# Tuning a minibinder against a Nocardia DUF4254 protein

The target is a DUF4254 domain-containing protein from Nocardia, possibly a single domain of it: MREMIVRTADYRSRPTLPGWRELSAAFRGAAGCQPGEHLVLRWAHALAHLHRTRITWPTEQTRIDSRRGELRTLIDDWVTVHIQPRQPWSRTTGYGQAVDDMAVAHVAAEIVLSAEHTADELHRAWSHVGYLATCWADLVTEAVDGQRTLPPRPLDHGLATEEPK

The starting binder has 73 residues: DDDDDEADEAIIESAREFMAGPDFNPYAVIEYMPYLMQRNGVTSDPEEILRRLYEGDPHNPNARRIIELLLQD

A model of the two together, with the target as the first chain:
């Protein structure tokens, strides 16, 4: 007799990816500062800090870039383990790289604003931040759609592989 | 007071100029607002400022896109 009741208490629901606004708060230092917070937010906060340090201490470039690589890998691994997106490579940029690119763009835009530049420089910097936020929103949407259509089975060979487009 | 109102209106005008750019992106306006307000000493709620931007020009599709994005769950 097959089990047709799926009254599954997803009590410990799977972690979700942070949204673009949560990442922005982490880059600003308003989130990701405490040990119990979402790991991706903590790593995003650390990436923004590394980019600020790189500008202040350019002789530390090799050490800082090595740590950025570690953080990108931690984000990628976290997404693989907890989100399990159906096609994580279908985008041109991986999740860790996307967060790192957003951190770079946010720090650059902060500097433009604080250093008083032309209106064109300001517009370009914040438009780039906005573009990357759009890209992240797309990645999150794709990951959520894949997560909802794939039950947590070790033997799933992507049977929910309908071509999205 | 009237200083707060003038600062709020300057923020709204800056956002309006940003919205008029050729490659409008509502994400950019939302990302920019906290920094712009902090730089100008404005303590208002950023979402309230953006709502006032929409209310002053409700037929502007770019202002509507900003509000829709703010309401996204």
């Amino acid at each position: 007799m097959r089990e047709m009741i799926v009254r599954t208490a997803d009590y410990r629901s799977r972690p979700t990816l942070p949204g673009w606004r949560e990442l922005s708060a982490a880059f600003r230092g308003a989130a990701g500062c405490q040990p119990g917070e979402h790991l991706v937010l903590r790593w995003a906060h650390a990436l923004a800090h590394l980019h600020r340090t790189r500008i202040t201490w350019p002789t530390e470039q090799t050490r800082i870039d090595s740590r950025r690589g570690e953080l990108r890998t931690l984000i990628d691994d976290w997404v693989t383990v907890h989100i399990q997106p159906r096609q994580p490579w279908s985008r041109t940029t991986g999740y860790g790289q996307a967060v790192d690119d957003m951190a770079v763009a946010h720090v650059a835009a902060e500097i433009v604003l604080s250093a008083e530049h032309t209106a064109d420089e300001l517009h370009r910097a914040w438009s780039h931040v906005g573009y990357l936020a759009t890209c992240w929103a797309d990645l999150v949407t794709e990951a959520v759609d894949g997560q909802r259509t794939l039950p947590p089975r070790p033997l799933d060979h992507g049977l929910a592989t309908e071509e999205p487009k | 007071d009237d200083d707060d109102d003038e600062a709020d209106e300057a923020i709204i005008e800056s956002a309006r100029e940003f919205m008029a750019g050729p490659d409008f992106n509502p994400y950019a306006v939302i990302e920019y607002m906290p920094y712009l307000m902090q730089r100008n000493g404005v303590t208002s709620d950023p979402e309230e400022i953006l709502r006032r931007l929409y209310e002053g020009d409700p037929h502007n599709p770019n202002a509507r896109r900003i509000i829709e994005l703010l309401l996204q769950d």

The site is mostly helical. It includes the target's tryptophans W20 and W126, leucines L113 and L122, and arginines R21 and R28. The binder meets it mainly through its second helix, with help from its first helix and the loop between them.

Every structure and binding effect here is predicted by computer, not measured. Each round makes substitutions in the binder and compares the result with the reference, the best design so far.

## Round 1: Y27N and E47S

Q: What happens when Y27 and E47 become smaller polar residues?

A: The variant is expected to be a much weaker binder. In the reference, Y27 lies against target W20, G130, A133, T134 and A137, while E47 forms a salt bridge with target R21. Losing both ring and charge may be too much, but the variant cannot be placed reliably, so its contacts are unknown.

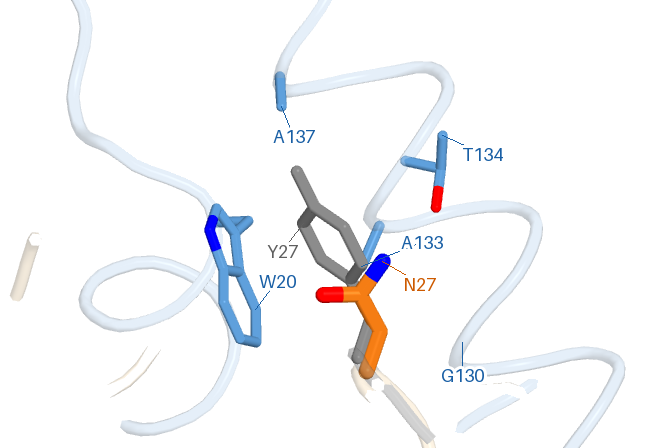
Y27N, overlaid on the earlier design's pose near target W20, G130 and T134, with the old side chain gray, the new one orange and target residues blue. The close-ups each come from a single predicted structure, whose polar contacts are dashed; a bond that most other predictions lack is treated as absent in the text.

## Round 2: N25H and Y32F

Q: How does a loop histidine fare alongside phenylalanine at 32?

A: A much weaker binder is expected. N25 normally hydrogen-bonds to the backbone of target G130, and Y32 rests on target L113, L122 and W126. Histidine changes the hydrogen-bonding geometry and phenylalanine lacks a hydroxyl, but without a trustworthy pose neither can be blamed.

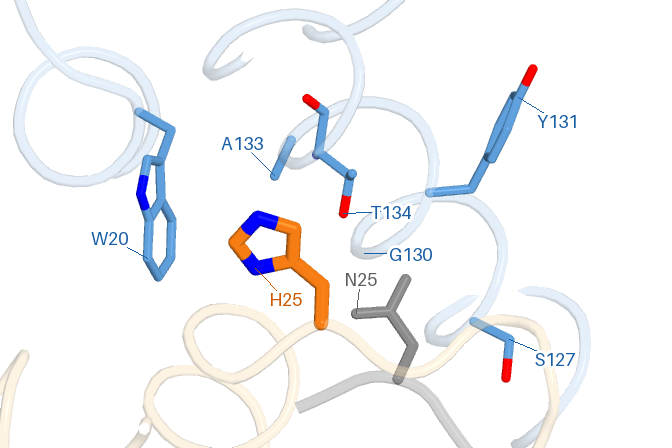
N25H near target S127, G130 and Y131.

## Round 3: Y27H and L36H

Q: What do two histidines in the second helix do?

A: This design is expected to be a stronger binder, and it becomes the reference. H27 keeps tyrosine's contacts with target W20, G130 and A133, gives up A137, and hydrogen-bonds to T134. A compact polar ring plausibly suits this patch of small side chains. H36, like the leucine before it, only grazes target L113, and the binder's L70 backbone gains a hydrogen bond to target R21.

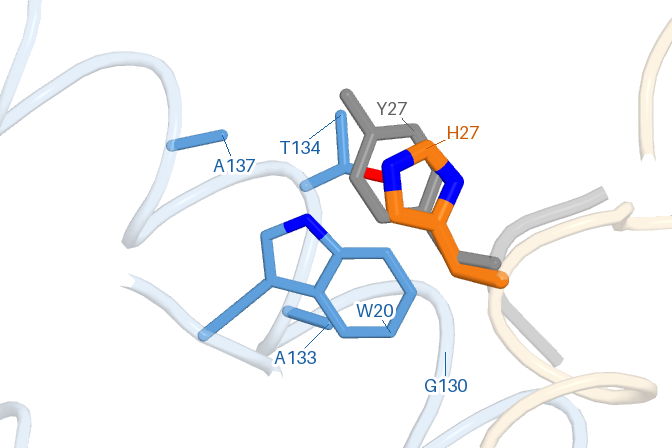
Y27H with target W20, G130, A133 and T134.

## Round 4: Y35R and E47I

Q: What comes of arginine at 35 and isoleucine at 47?

A: The pair is expected to make a much weaker binder. Y35 had touched target R28, E110 and W126 and hydrogen-bonded to H106. Arginine might be repelled by target R28, and isoleucine cannot replace E47's salt bridge to target R21. These are guesses, since no dependable complex emerges.

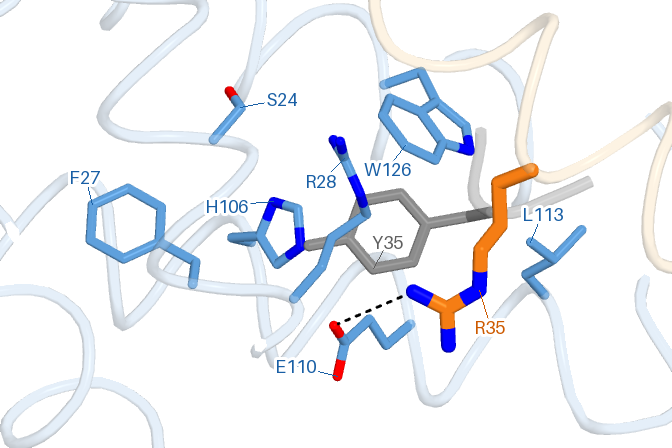
Y35R among target R28, H106, E110 and W126.

## Round 5: G21F and L70Y

Q: What is the effect of adding two aromatic rings?

A: We get what is expected to be a stronger binder, and both substitutions carry forward. Binder G21 hardly reached target H123, whereas F21 lies against both H123 and D120. Y70 retains the backbone hydrogen bond to target R21 and adds side-chain packing and hydrogen bonding there, while binder L69 now meets target W20.

Both rings probably cover previously unused surface, though their contributions cannot be separated. E47's salt bridge disappears, so this design apparently does without it.

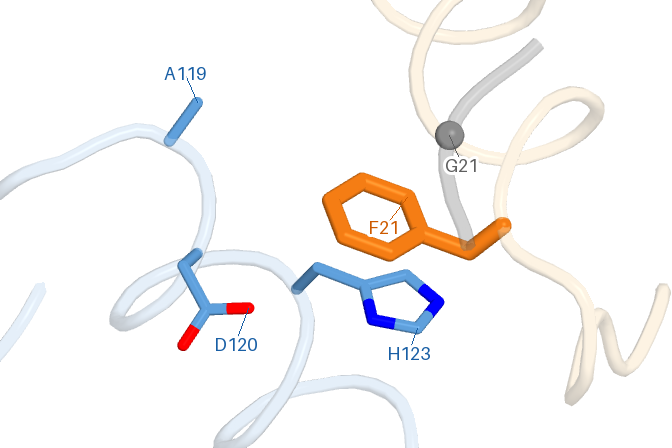
G21F beside target A119, D120 and H123.

## Round 6: F18Y and Y35S

Q: What if position 18 gains a hydroxyl and position 35 loses its ring?

A: The result is expected to be a much weaker binder. F18 nestled against target L122, H123 and W126. Y18 keeps H123 and hydrogen-bonds to S127, but leaves the two hydrophobic partners. S35 touches only target W126, losing tyrosine's bonds to H106 and E110. Thinner packing at both positions is a likely cause.

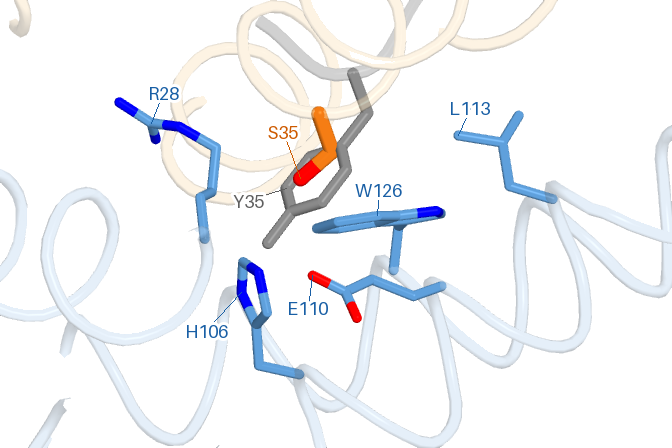
Y35S with target R28, H106, E110 and W126.

## Round 7: F18L and E31Q

Q: How do leucine at 18 and glutamine at 31 compare with the reference?

A: Expected binding is about the same, so the reference stays. L18 still reaches target L122 and H123, but not W126. Q31 also loses W126, keeps target W20 and V129, and touches S24 without glutamate's hydrogen bond. New contacts from binder Y35 and H36 to target L113 may compensate. The charge at 31 seems dispensable here.

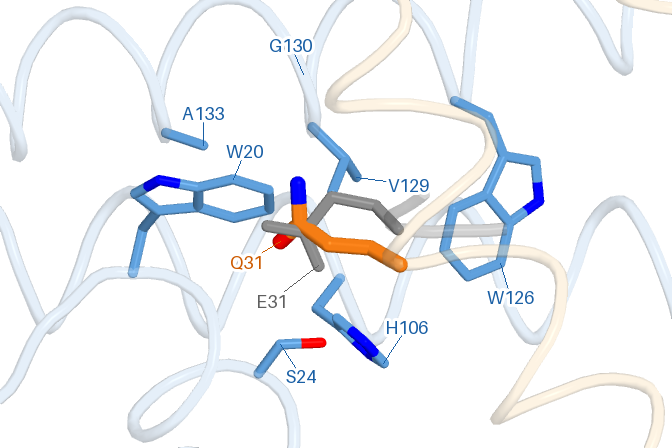
E31Q near target W20, S24, W126 and V129.

## Round 8: Y35F and Y70F

Q: What happens when two tyrosines lose their hydroxyls?

A: The variant is expected to be a comparable binder and is not adopted. F35 gives up hydrogen bonds to target H106 and E110 but rests against E110, L113 and W126. F70 keeps its packing and backbone bond to target R21, and binder Q38 picks up target R28. Neither hydroxyl looks essential.

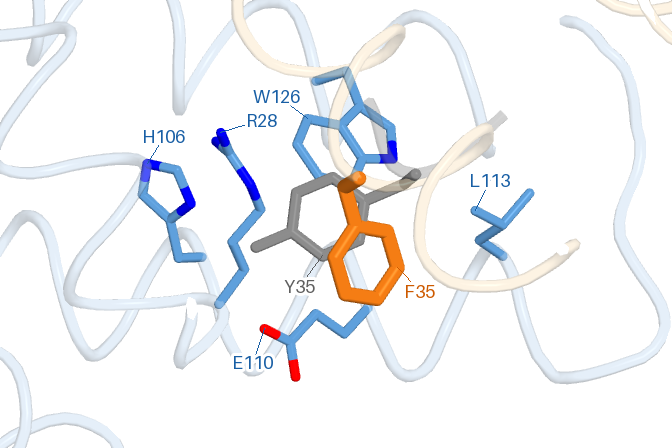
Y35F among target H106, E110, L113 and W126.

## Round 9: F18L and P34S

Q: How does leucine at 18 fare with serine at 34?

A: This combination is expected to be a weaker binder. L18 now contacts only target H123, and S34 scarcely reaches target R28, which proline had leaned on. Because F18L was tolerated in round 7, suspicion falls on serine, although E31Q may have cushioned the leucine then.

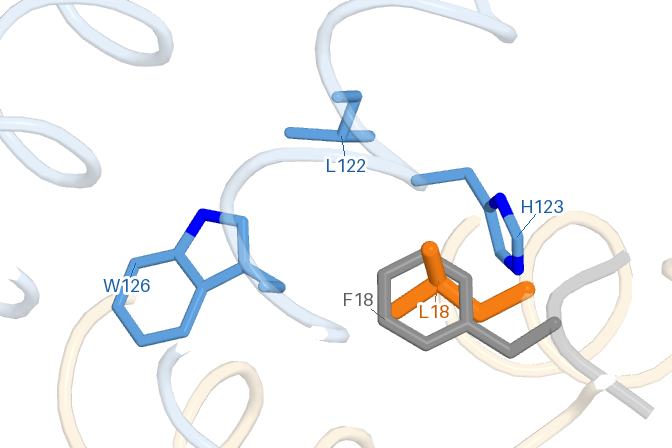
F18L beside target L122, H123 and W126.

## Round 10: P34E and Y35T

Q: What do glutamate and threonine do side by side?

A: Together they are expected to give a stronger binder, which becomes the reference. Where proline simply touched target R28, E34 forms salt bridges with both R21 and R28. T35 covers less than tyrosine but keeps the hydrogen bond to target H106 and contact with W126. Binder Q38 also hydrogen-bonds to target R28. An acid between two arginines is an attractive explanation, though neither substitution is tested alone.

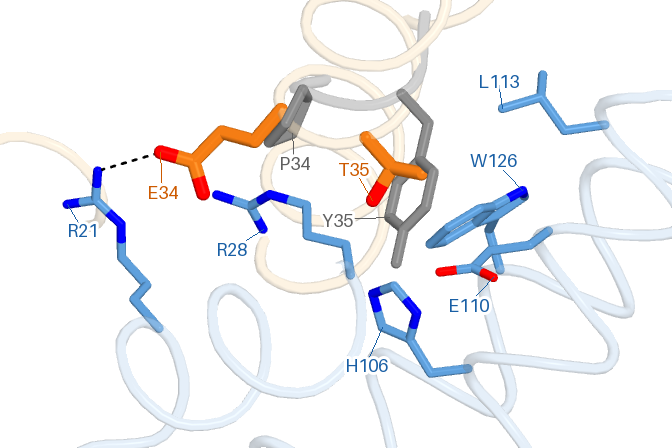
P34E and Y35T with target R21, R28, H106 and W126.

## Round 11: I30V and Y32L

Q: What follows from trimming two hydrophobic side chains?

A: A much weaker binder is the expectation. V30 still touches target W20, as isoleucine did. L32 keeps target L113 and W126 but loses tyrosine's contact with L122, and binder F18 loses L122 too. That suggests the hydrophobic cluster has loosened.

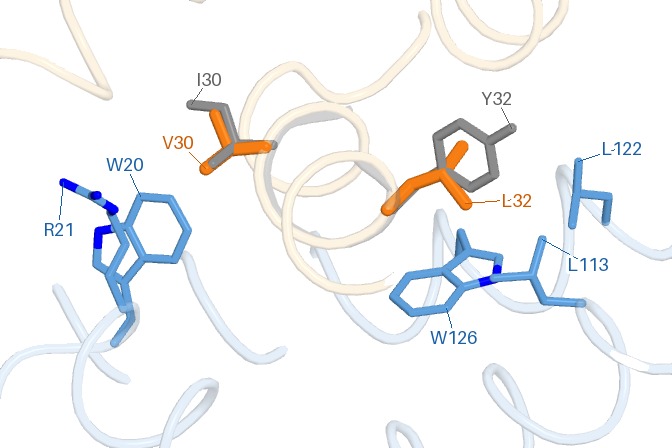
Y32L and I30V near target W20, L113, L122 and W126.

## Round 12: A28I and E31D

Q: What if position 28 grows while position 31 shortens?

A: The design is expected to be a much weaker binder. Binder A28 sits against target W126, and isoleucine adds contact with S127. D31 keeps the hydrogen bond to target S24 and gains one to H106, but no longer reaches W20. Crowding at 28 or lost reach at 31 could outweigh the new contacts.

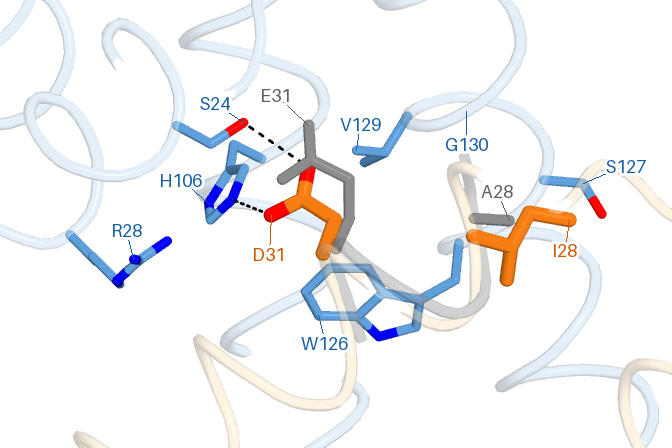
E31D and A28I with target S24, H106, W126 and S127.

## Round 13: D23V and E34N

Q: How does the binder respond to neutralizing two acids?

A: It is expected to become a weaker binder. D23 hydrogen-bonded to target H123, while valine finds no lasting partner. N34 only brushes target R28, and the salt bridges to R21 and R28 vanish. This fits a useful role for E34, with D23 possibly contributing too.

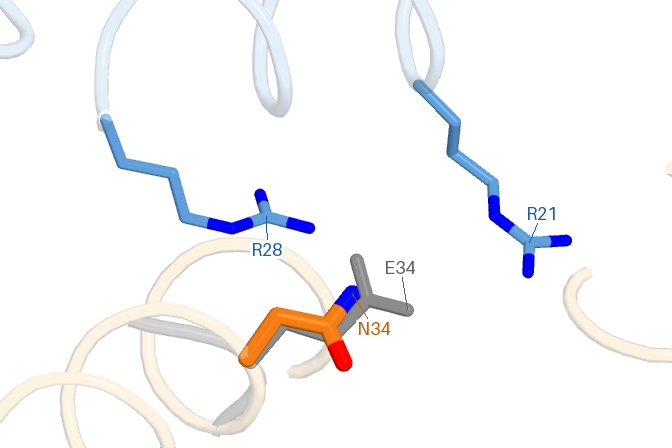
E34N beside target R21 and R28.

## Round 14: F18E and D73R

Q: What about an acid at 18 and arginine at the C-terminus?

A: Expect a weaker binder. E18 hydrogen-bonds to target H123 but abandons L122 and W126, which suit a nonpolar partner. D73 had formed a salt bridge with target R21, and R73 puts a like charge there instead. Both changes plausibly hurt.

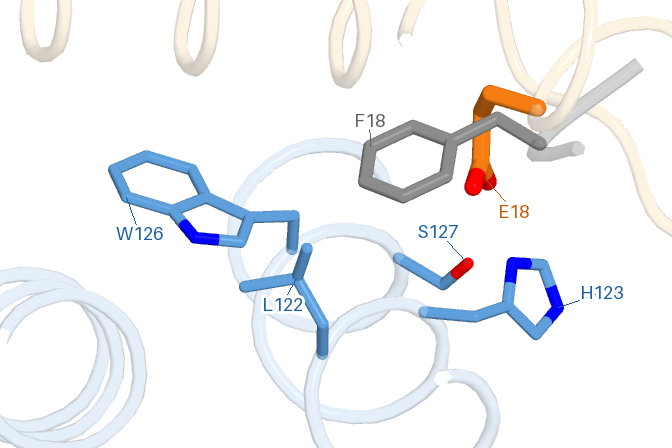
F18E near target L122, H123 and W126.

## Round 15: I30V and H36L

Q: What happens with valine at 30 and the original leucine at 36?

A: The variant is expected to be a weaker binder. V30 touches target R21 as well as W20, and L36 sits more firmly against target L113 than histidine did, so local contacts don't explain the drop. Losses elsewhere might: binder F18 leaves target L122, Y32 leaves target L113, and N25 loses its bond to target G130.

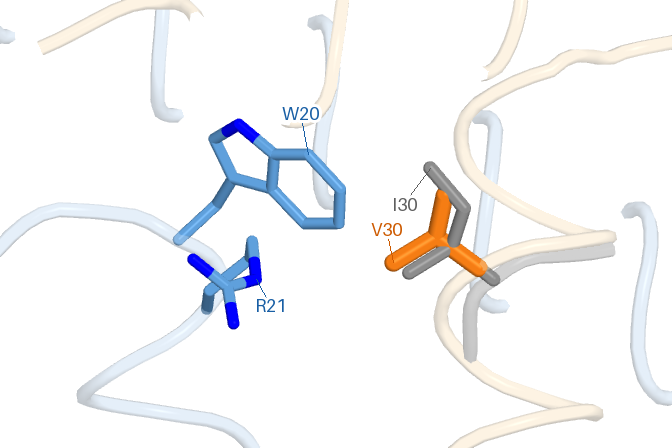
I30V with target W20 and R21.

## Round 16: F21Y and T35F

Q: How do tyrosine at 21 and phenylalanine at 35 fare?

A: An equally good binder, or nearly so, is expected, and the reference stays. Y21 adds hydrogen bonding to target D120. F35 trades threonine's bond to target H106 for wider contact with R28, E110 and L113. Meanwhile binder Y32 loses target L122 and Y70 loses its backbone bond to target R21, so gains and losses may cancel.

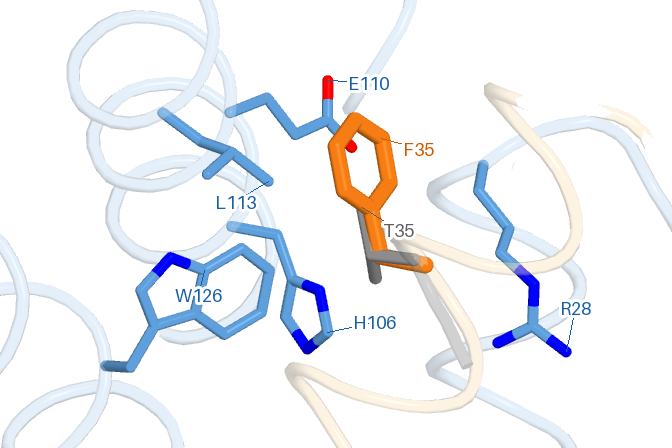
T35F among target R28, E110, L113 and W126.

## Round 17: E17M and A28Y

Q: What do methionine at 17 and tyrosine at 28 bring?

A: They are expected to produce a much weaker binder. M17 settles against target A119, which glutamate only skimmed. Y28 extends alanine's contact with target W126 to H123 and S127, hydrogen-bonding to H123, but binder F18 loses W126. As in round 12, bulk at 28 may disturb the fit.

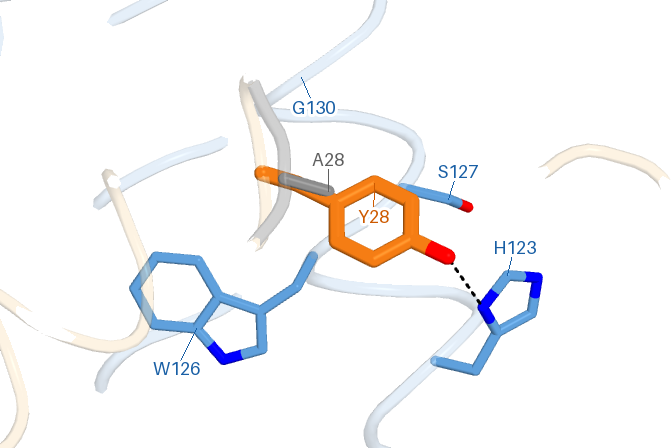
A28Y beside target H123, W126 and S127.

## Round 18: Y32L and N40Y

Q: What happens when leucine at 32 is paired with tyrosine at 40?

A: This design is expected to be a weaker binder. Neither asparagine nor tyrosine at 40 makes a persistent target contact. L32 again misses target L122, as does binder F18, and N25 loses its bond to target G130. The repeat of round 11's pattern points toward Y32L.

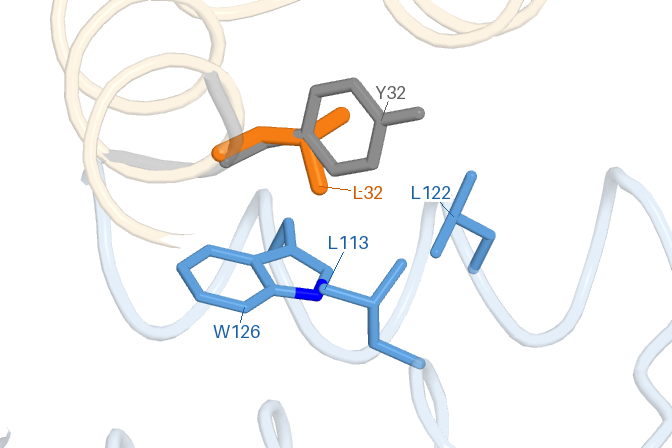
Y32L with target L113, L122 and W126.

## The resulting design

The best design comes from round 10 and carries G21F, Y27H, P34E, Y35T, L36H and L70Y. Its interface is confidently predicted, and it is expected to be a much stronger binder than the start.

Its sequence is: DDDDDEADEAIIESAREFMAFPDFNPHAVIEYMETHMQRNGVTSDPEEILRRLYEGDPHNPNARRIIELYLQD

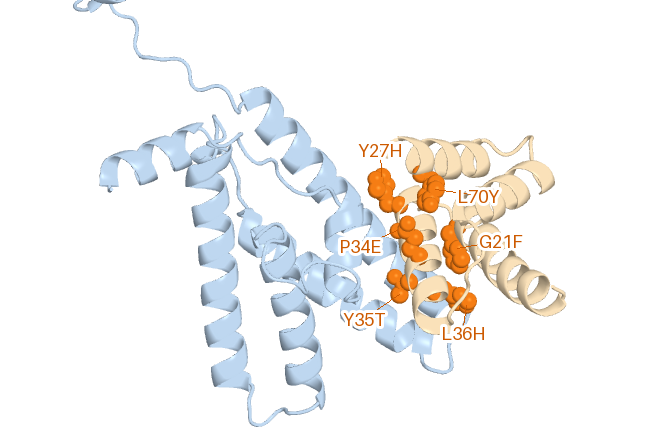
The final complex, with the target pale blue, the binder pale orange and side chains that differ from the start as orange spheres.

## What this target wants

Because substitutions came in pairs, preferences at single positions remain inferences. The predictions favor a close hydrophobic fit around target L113, L122 and W126, supplied by binder F18 and Y32 with a small alanine at 28. Leucine can sometimes serve at 18. Target W20 is covered by binder H27, I30, L69 and a long side chain at 31, either glutamate or glutamine.

At one edge, they favor an aromatic residue at binder position 21 against target D120 and H123, with D23 and N25 hydrogen-bonding nearby. At the other, target R21 and R28 suit the binder's acids E34 and D73, a hydrogen-bonding Q38 and a ring at 70. Position 35 accommodates threonine, tyrosine or phenylalanine.

The predictions argue against bulk at binder position 28, polar groups at 18, shorter side chains at 30, 31 or 32, serine or arginine at 35, and positive charge beside the target's arginines. Extra contacts alone are a poor guide, since several variants gain them and are still expected to bind more weakly.